Interviewer: A tryptophan sits on one of the target's helices, with a nanobody's loops gathered against it. The target is a DUF551 domain-containing protein from a Magnetococcales bacterium.

Its sequence is: MTQTEQSFKKKTLSELSKQFESWGFTDIRTPHLPEKHLPTRTVSGFHPDMTFKKHNVLFIVEVVSGGVLENDGNFDKWLVYSDRAKDVKGCFWILVPEGCKVEFVSKINDLYINASVHEL

The starting nanobody is: QVKLEESGGGLVQAGGSLRLSCAASGSISSPHLMGWFRQAPGKEREFVADIILEDGFTYYADSVKGRFTIYRDNYKNTVYLQMNSLKPEDTAVYYCNANYLGSTPGYWGQGTQVTVSS

A model of the two together, with the target as the first chain:
């Protein structure tokens, strides 16, 4: 992960963490904010960008700065997160840049990845 | 700009029911989280219930669990609060709240009065 990508995730997840706390989300974990939150638990050796709970339902969250082509190397781990969310009856969210939702939905459907795609 | 239009408040006897609604308009995208807060005279605004619109997951304050139900209209940016077994302590102005990922602050309705008589 590049320094630019690391900086983007840290900034974005810092803002989202505050917003999610105000929404009543609990057990917020992220490896990108170690001074504030515990790291996420691994899923087959991967660390999700963030996890949280709402009413005991687990949400796994990934945050990206680019489109589908820029994220070509991420879809294998997202399939793993999709399978974990299914196994525990939770949800997998992919947070994408404004304007990118349709291309990500199309790509994950082609790969049989179950996730809710939300634009930032 | 986003507008929230609330309706359904009124006067009801204890044990009765009301249904509140809140419609969000003025944005191309749907809100991500919508919910209800209430404020009684001389008290702070308190959380009642919310729902994640895309996923349908709900959450309730302990004081209303089992009596109130929040749900969404699948075809509109509208949420409802079904309030059953109403008590005088439920008397308050009820405010709709809508939130979008990555945007702060959220949006608030003007409020609708619910009055429960004993």
């Amino acid at each position: 992960m590049t320094q630019t990508e690391q900086s983007f995730k840290k900034k974005t997840l810092s803002e989202l963490s505050k917003q999610f706390e105000s929404w009543g989300f609990t057990d917020i974990r992220t490896p990108h904010l170690p001074e504030k939150h515990l790291p996420t638990r691994t899923v087959s050796g991967f660390h999700p960008d963030m996890t949280f709970k709402k009413h005991n339902v687990l949400f796994i969250v990934e945050v990206v700065s680019g489109g589908v082509l820029e994220n070509d190397g991420n879809f294998d781990k997202w399939l793993v997160y999709s399978d974990r969310a299914k196994d525990v009856k939770g949800c997998f969210w992919i947070l994408v840049p404004e304007g990118c939702k349709v291309e990500f939905v199309s790509k994950i459907n082609d790969l049989y990845i179950n996730a809710s795609v939300h634009e930032l | 700009q986003v507008k929230l239009e609330e309706s359904g408040g009124g006067l009801v006897q204890a044990g009765g029911s009301l249904r509140l609604s809140c419609a969000a308009s003025g944005s191309i995208s749907s809100p991500h989280l919508m919910g209800w807060f209430r404020q009684a005279p001389g008290k702070e605004r308190e959380f009642v219930a919310d729902i994640i619109l895309e996923d349908g997951f709900t959450y309730y304050a302990d004081s209303v669990k089992g009596r109130f139900t929040i749900y969404r209209d699948n075809y509109k940016n509208t949420v409802y609060l079904q309030m059953n077994s109403l008590k005088p302590e439920d008397t308050a102005v009820y405010y709709c709240n809508a939130n979008y990922l990555g945007s702060t602050p959220g949006y608030w309705g003007q409020g609708t009065q619910v009055t429960v008589s004993s």

Numbering is sequential along each chain, rather than by an antibody scheme. How do the two meet?

Designer: That tryptophan, target W23, touches binder L33, N99 and L101. The binder's CDR3 follows the helix, while CDR2 covers strand residues including target F59 and W93. All structures and binding effects here are computed predictions, not experimental findings.

Interviewer: Each variant is compared with the parent, the best design so far. Is I52L beneficial, detrimental or neutral?

Designer: Beneficial, as predicted, so it becomes the parent. This CDR2 side chain keeps target K54, F59 and W93 but leaves F25, and binder T104 gains target Q19. Leucine's branching may suit the aromatic patch better.

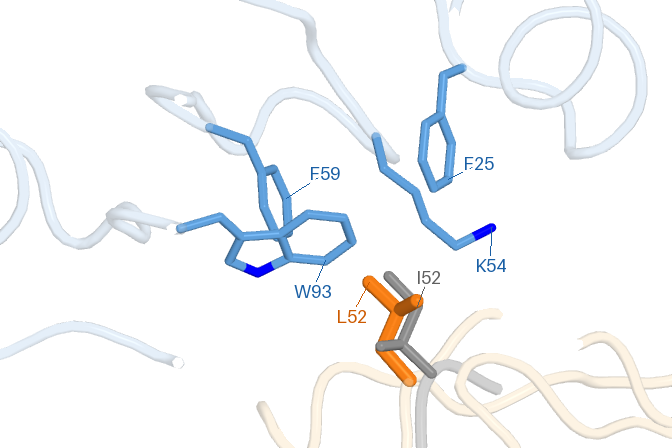
I52L beside target F25, K54, F59 and W93, with the old side chain gray, the new one orange and target residues blue. The close-ups each come from a single predicted structure, whose polar contacts are dashed; only those that persist from model to model count as bonds in the text.

Interviewer: Does F57W with L101A improve the fit?

Designer: No, predicted binding worsens sharply, and the binder cannot be placed reliably. In the parent, F57 covers target V57, F59 and C91, while L101 meets target F20, W23, W93 and H118. Crowding the first patch or emptying the second could be responsible.

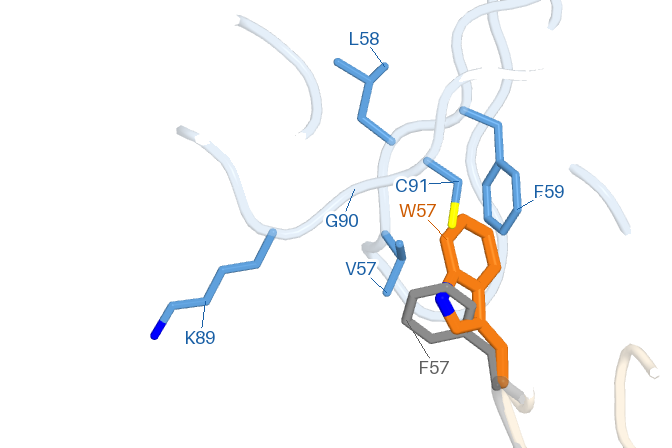
F57W laid onto the parent's pose, near target V57, F59 and C91.

Interviewer: Which way does binding move with L52Y and Y100S?

Designer: Steeply downward in the model, with no dependable pose. Binder Y100 holds target Q19 through its backbone, which serine could also supply. That makes tyrosine's bulk at 52 the likelier problem, though neither substitution is isolated.

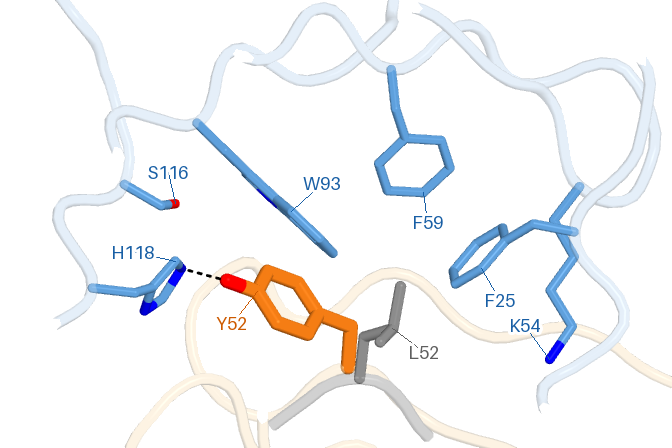
L52Y near target F25, K54, F59 and W93.

Interviewer: Do L52Y and G102L make a better or worse binder?

Designer: A far worse one, by prediction. Y52 hydrogen-bonds to target K54 and reaches F25 but loses F59. L102 keeps the backbone bond to target Q19 and adds E15, L16 and L120. Binder D55 and F57 lose contact with target W93 and V57, respectively, so CDR2 may be unsettled.

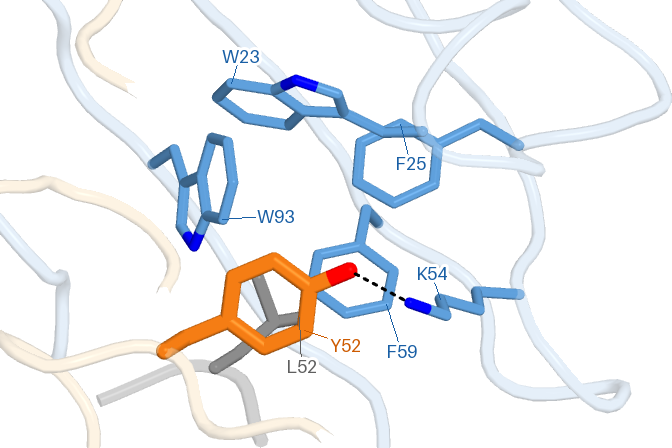
L52Y among target W23, F25, K54, F59 and W93.

Interviewer: What would you anticipate from L101F?

Designer: A predicted decline. The ring retains target F20, W23, W93 and H118 and adds L95. The contacts don't explain the loss; perhaps a rigid ring fits awkwardly between helix and strands.

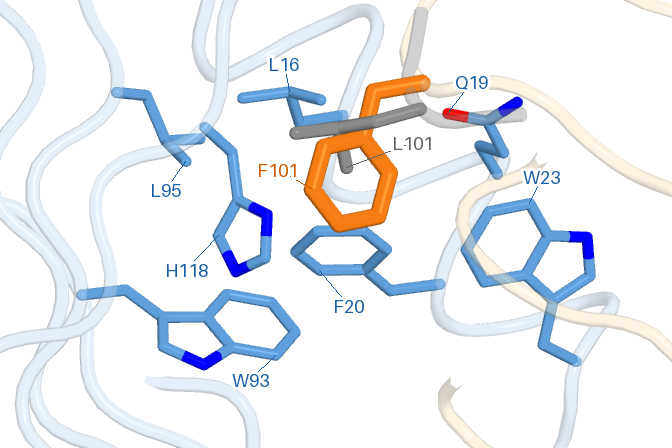
L101F with target F20, W23, W93, L95 and H118.

Interviewer: Might L101I with S103R bind more poorly?

Designer: No, it is expected to bind better, and both are carried forward. I101 keeps leucine's partners and adds target L95, while R103 retains serine's backbone bond to target Q19. Phenylalanine also reached L95, so any benefit from isoleucine probably lies in its shape. Credit cannot be divided between the substitutions.

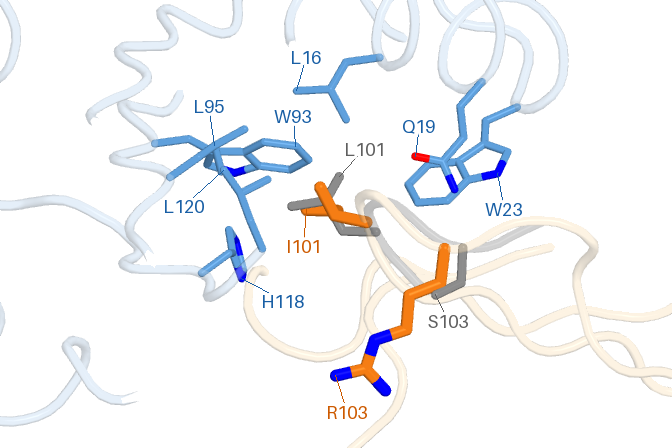
L101I and S103R near target Q19, W23, W93, L95 and H118.

Interviewer: How would you label Y100F?

Designer: Neutral in the model, so the parent stays. Either residue bonds to target Q19 through the backbone, suggesting the hydroxyl is dispensable.

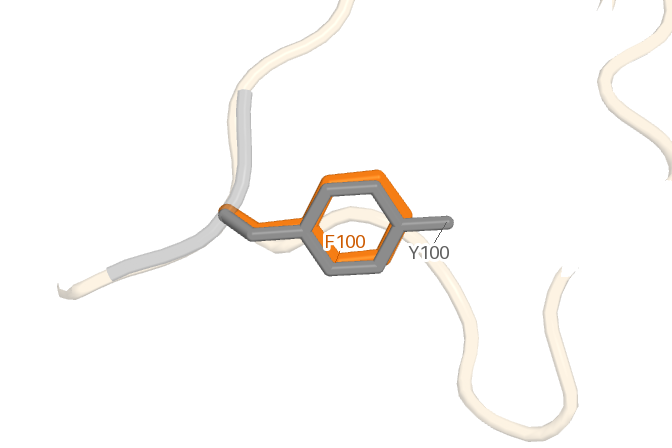
Y100F, with no target residue close enough to be drawn.

Interviewer: Does T104S improve complementarity?

Designer: No, predicted binding is essentially unchanged. Serine gives up threonine's contact with target Q19, while binder D55 settles against target W93. This CDR3 side chain appears to contribute little.

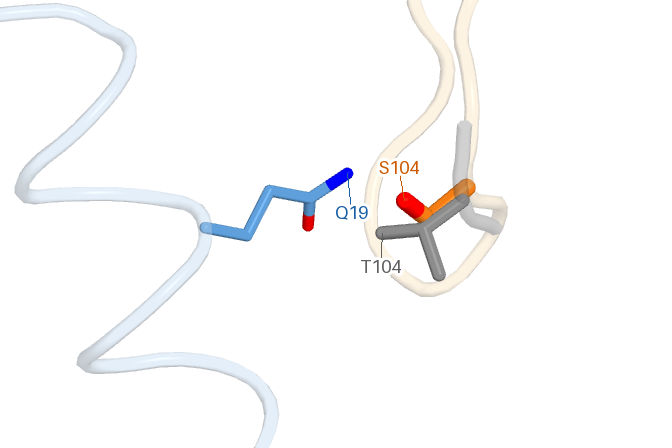
T104S beside target Q19.

Interviewer: In which direction do F57L and G102R take binding?

Designer: Neither, in the prediction. L57 trades target V57 and C91 for F59. R102 keeps the backbone bond to target Q19, forms a salt bridge with E15 and touches L16 and L120. Binder I101 loses target W93 and L95, so gains and losses may cancel.

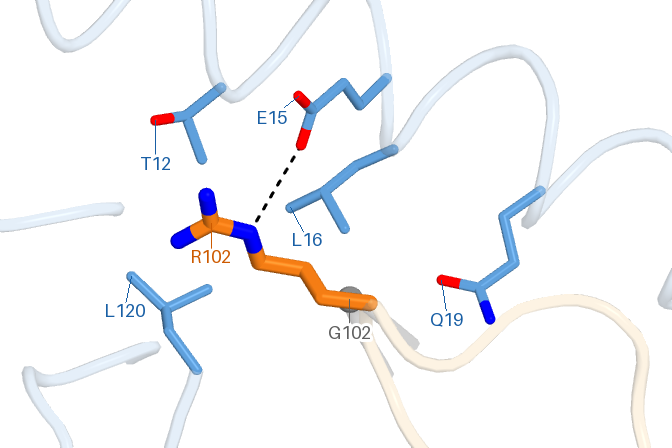
G102R near target E15, L16, Q19 and L120.

Interviewer: Is the binder better or worse with N99F and G102A?

Designer: Worse, as modelled. F99 still touches target W23, and A102 adds L120 while keeping the Q19 bond. However, binder I101 loses target F20, so either substitution may shift CDR3.

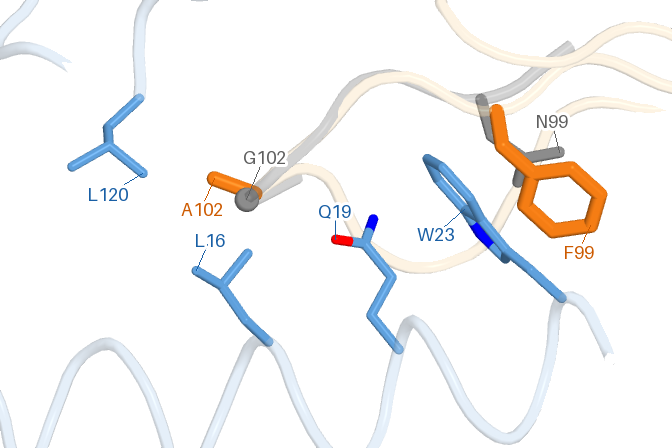
N99F and G102A with target L16, Q19, W23 and L120.

Interviewer: What do you expect from L52G?

Designer: A large predicted decline. Leucine rests against target F25, F59 and W93 in this parent, whereas glycine only grazes K54. Binder D50 also loses its salt bridge to target K54, and D55 leaves target C91. The leucine probably both fills a hydrophobic space and steadies CDR2.

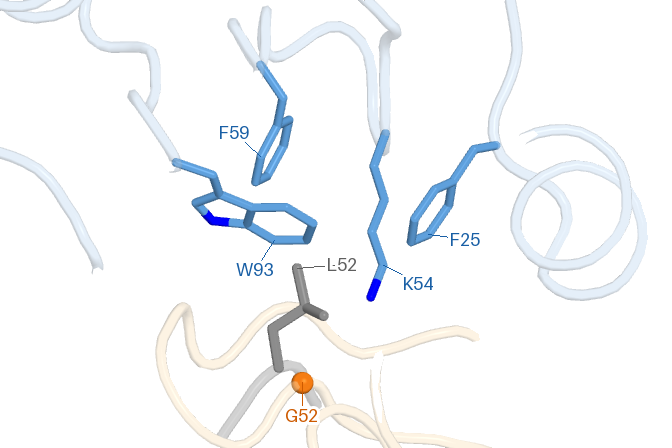
L52G beside target F25, K54, F59 and W93.

Interviewer: Could S29R with H32N weaken binding?

Designer: No, the model favors it, and it becomes the parent. In CDR1, S29 has no lasting contact, but R29 lies along target E119 and hydrogen-bonds to its backbone. N32 replaces histidine's packing against target H118 with a hydrogen bond and touches W23. Either or both could explain the gain.

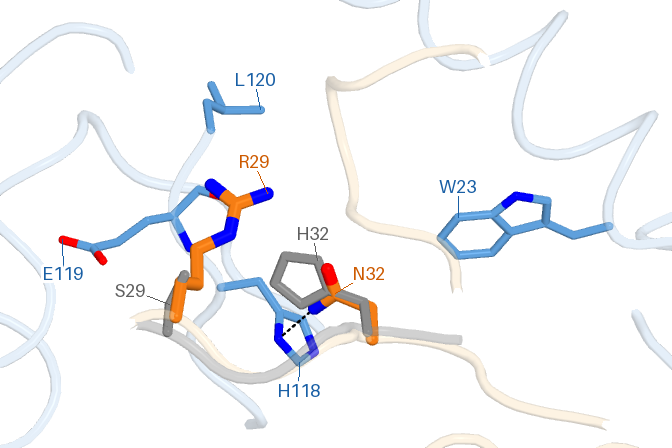
S29R and H32N near target W23, H118 and E119.

Interviewer: Which label suits L33Y with I101Y?

Designer: Strongly detrimental in the prediction, with no trustworthy pose. Binder L33 and I101 both touch target W23 in the parent, and larger rings may crowd it. That fits L101F, though L33Y could also contribute.

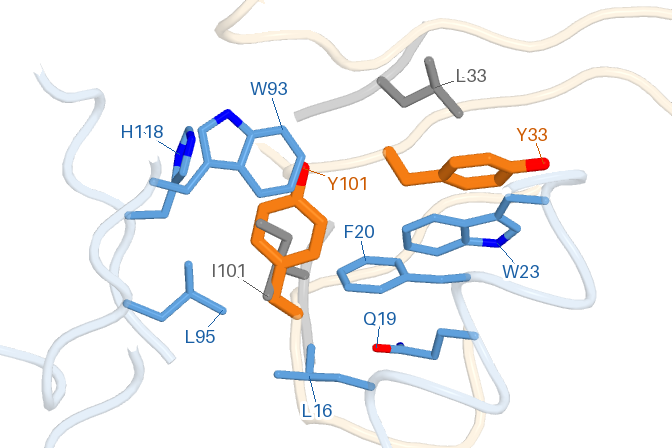
L33Y and I101Y around target F20, W23, W93 and H118.

Interviewer: Does L52I with I101S fit the target better?

Designer: No, computed binding is much worse and the placement is uncertain. Isoleucine at 52 was accommodated in the starting design, so suspicion falls on S101, which is small and polar for the pocket lined by target F20, W23, W93 and L95.

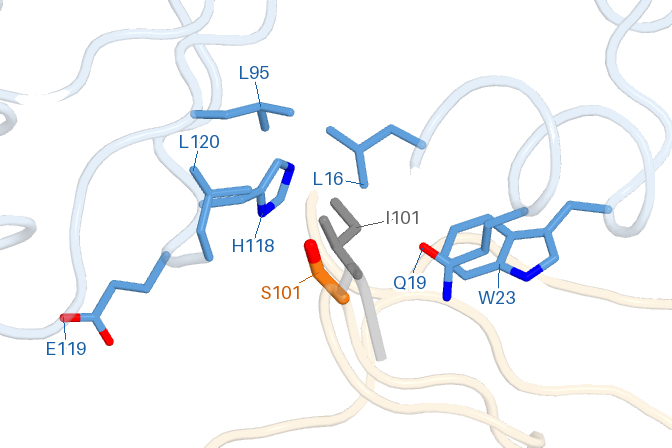
I101S laid onto the parent's pose, near target W23, L95 and H118.

Interviewer: Which way does D50Q move binding?

Designer: No clear way, as predicted. The CDR2 salt bridge to target K54 disappears, and glutamine merely brushes W23 and K54. That charge pair seems expendable.

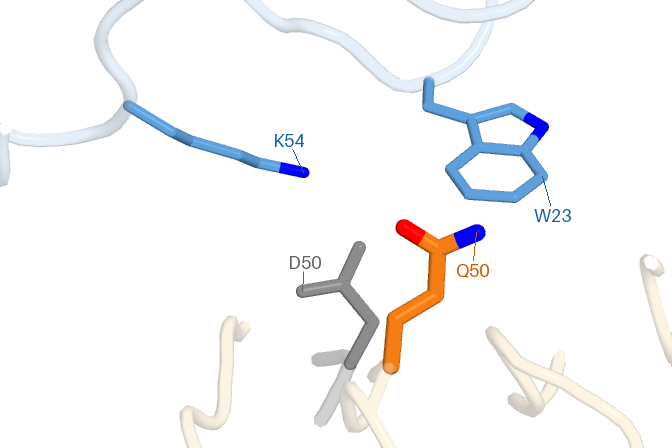
D50Q beside target W23 and K54.

Interviewer: Does N99L give a better or worse binder?

Designer: A much worse one in the model. Leucine still touches target W23, but binder N32, L52 and Y59 lose target W23, F25 and K54, respectively. Binder E54 gains a salt bridge to target K101, without rescuing the variant. Asparagine's small polar side chain may help organize the loops, which would also fit the N99F variant.

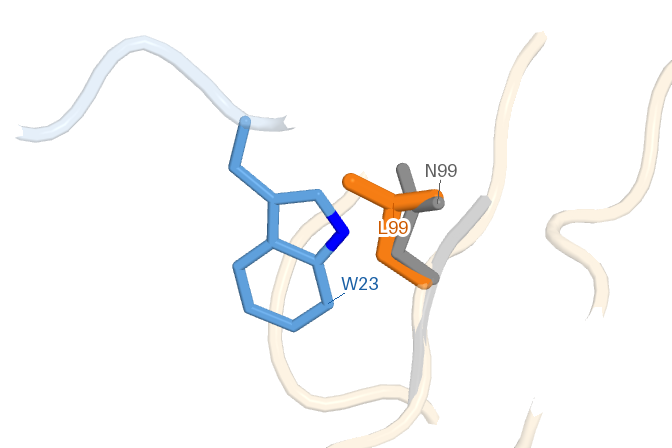
N99L against target W23.

Interviewer: What would you anticipate from Y100F with R103T?

Designer: Essentially no predicted change. Both positions keep their backbone bonds to target Q19. Arginine therefore seems unnecessary, which hints that isoleucine drove the earlier gain from L101I with S103R.

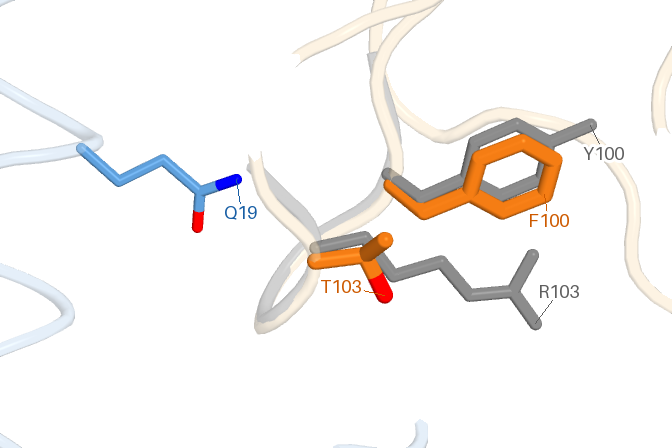
Y100F and R103T beside target Q19.

Interviewer: Might Y59Q with R103G bind more poorly?

Designer: Yes, poorer binding is expected. Binder Y59 rests against target K54 and H55, whereas glutamine only skims W23, G24 and K54. G103 loses the backbone bond to target Q19, and binder T104 leaves Q19 too. Lost ring packing or a more flexible CDR3 could be the cause.

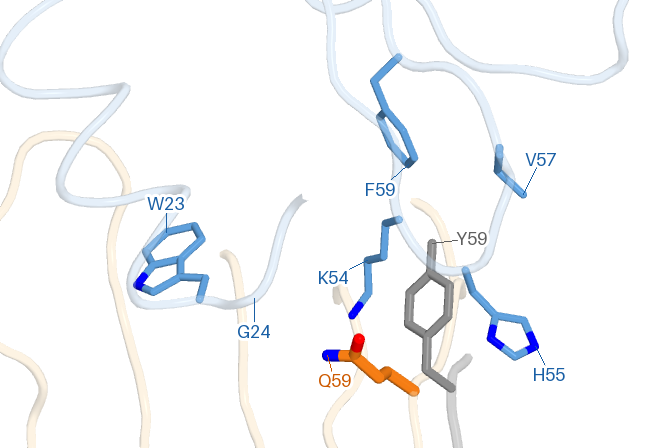
Y59Q near target W23, G24, K54 and H55.

Interviewer: Is R29L with D50E beneficial, detrimental or neutral?

Designer: Neutral by prediction, so the parent stays. L29 touches target E119 without arginine's hydrogen bond, and E50 preserves the salt bridge to target K54. The bond to E119 appears not to be essential.

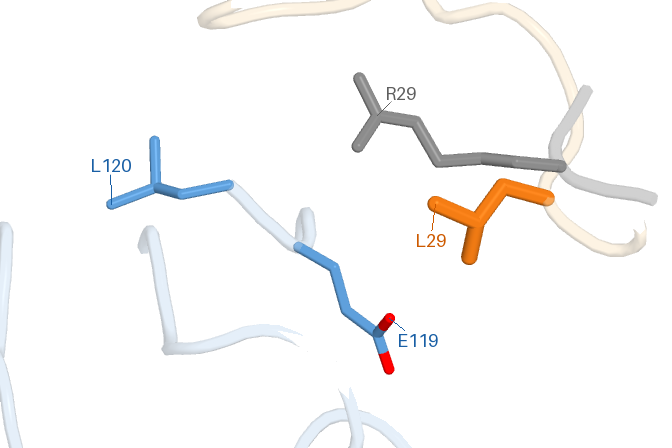
R29L beside target E119 and L120.

Interviewer: Which design comes out best overall?

Designer: The one carrying S29R, H32N, I52L, L101I and S103R. Its predicted binding is far better than the starting design's, and its interface is modelled with confidence.

Its sequence is: QVKLEESGGGLVQAGGSLRLSCAASGSIRSPNLMGWFRQAPGKEREFVADILLEDGFTYYADSVKGRFTIYRDNYKNTVYLQMNSLKPEDTAVYYCNANYIGRTPGYWGQGTQVTVSS

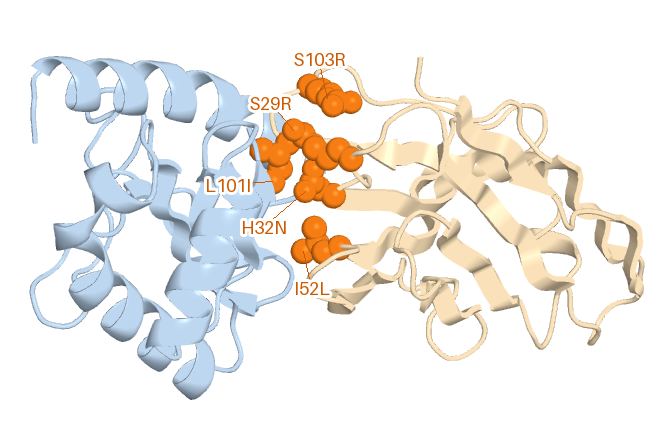
The whole final complex, with the target pale blue, the binder pale orange and side chains that differ from the start as orange spheres.

Interviewer: What does this target want from a binder?

Designer: The predictions favor medium-sized aliphatic side chains at the core: leucine at binder 52 against target F25, F59 and W93, and isoleucine at binder 101 among target F20, W23, W93, L95 and H118. Variants with aromatic or very small residues at either position all fare worse, although many carry another substitution.

They also favor asparagine at binder 99 beside target W23, where hydrophobic replacements are best avoided, and the CDR1 pair R29 and N32 along target E119 and H118. CDR3 holds target Q19 mainly through its backbone, leaving some side-chain freedom at binder 100, 103 and 104, though glycine at 103 and the loss of binder Y59 deserve caution. The charge at binder 50 looks optional. Added contacts alone do not ensure better predicted binding; preserving the fit at 52, 99 and 101 appears to matter more.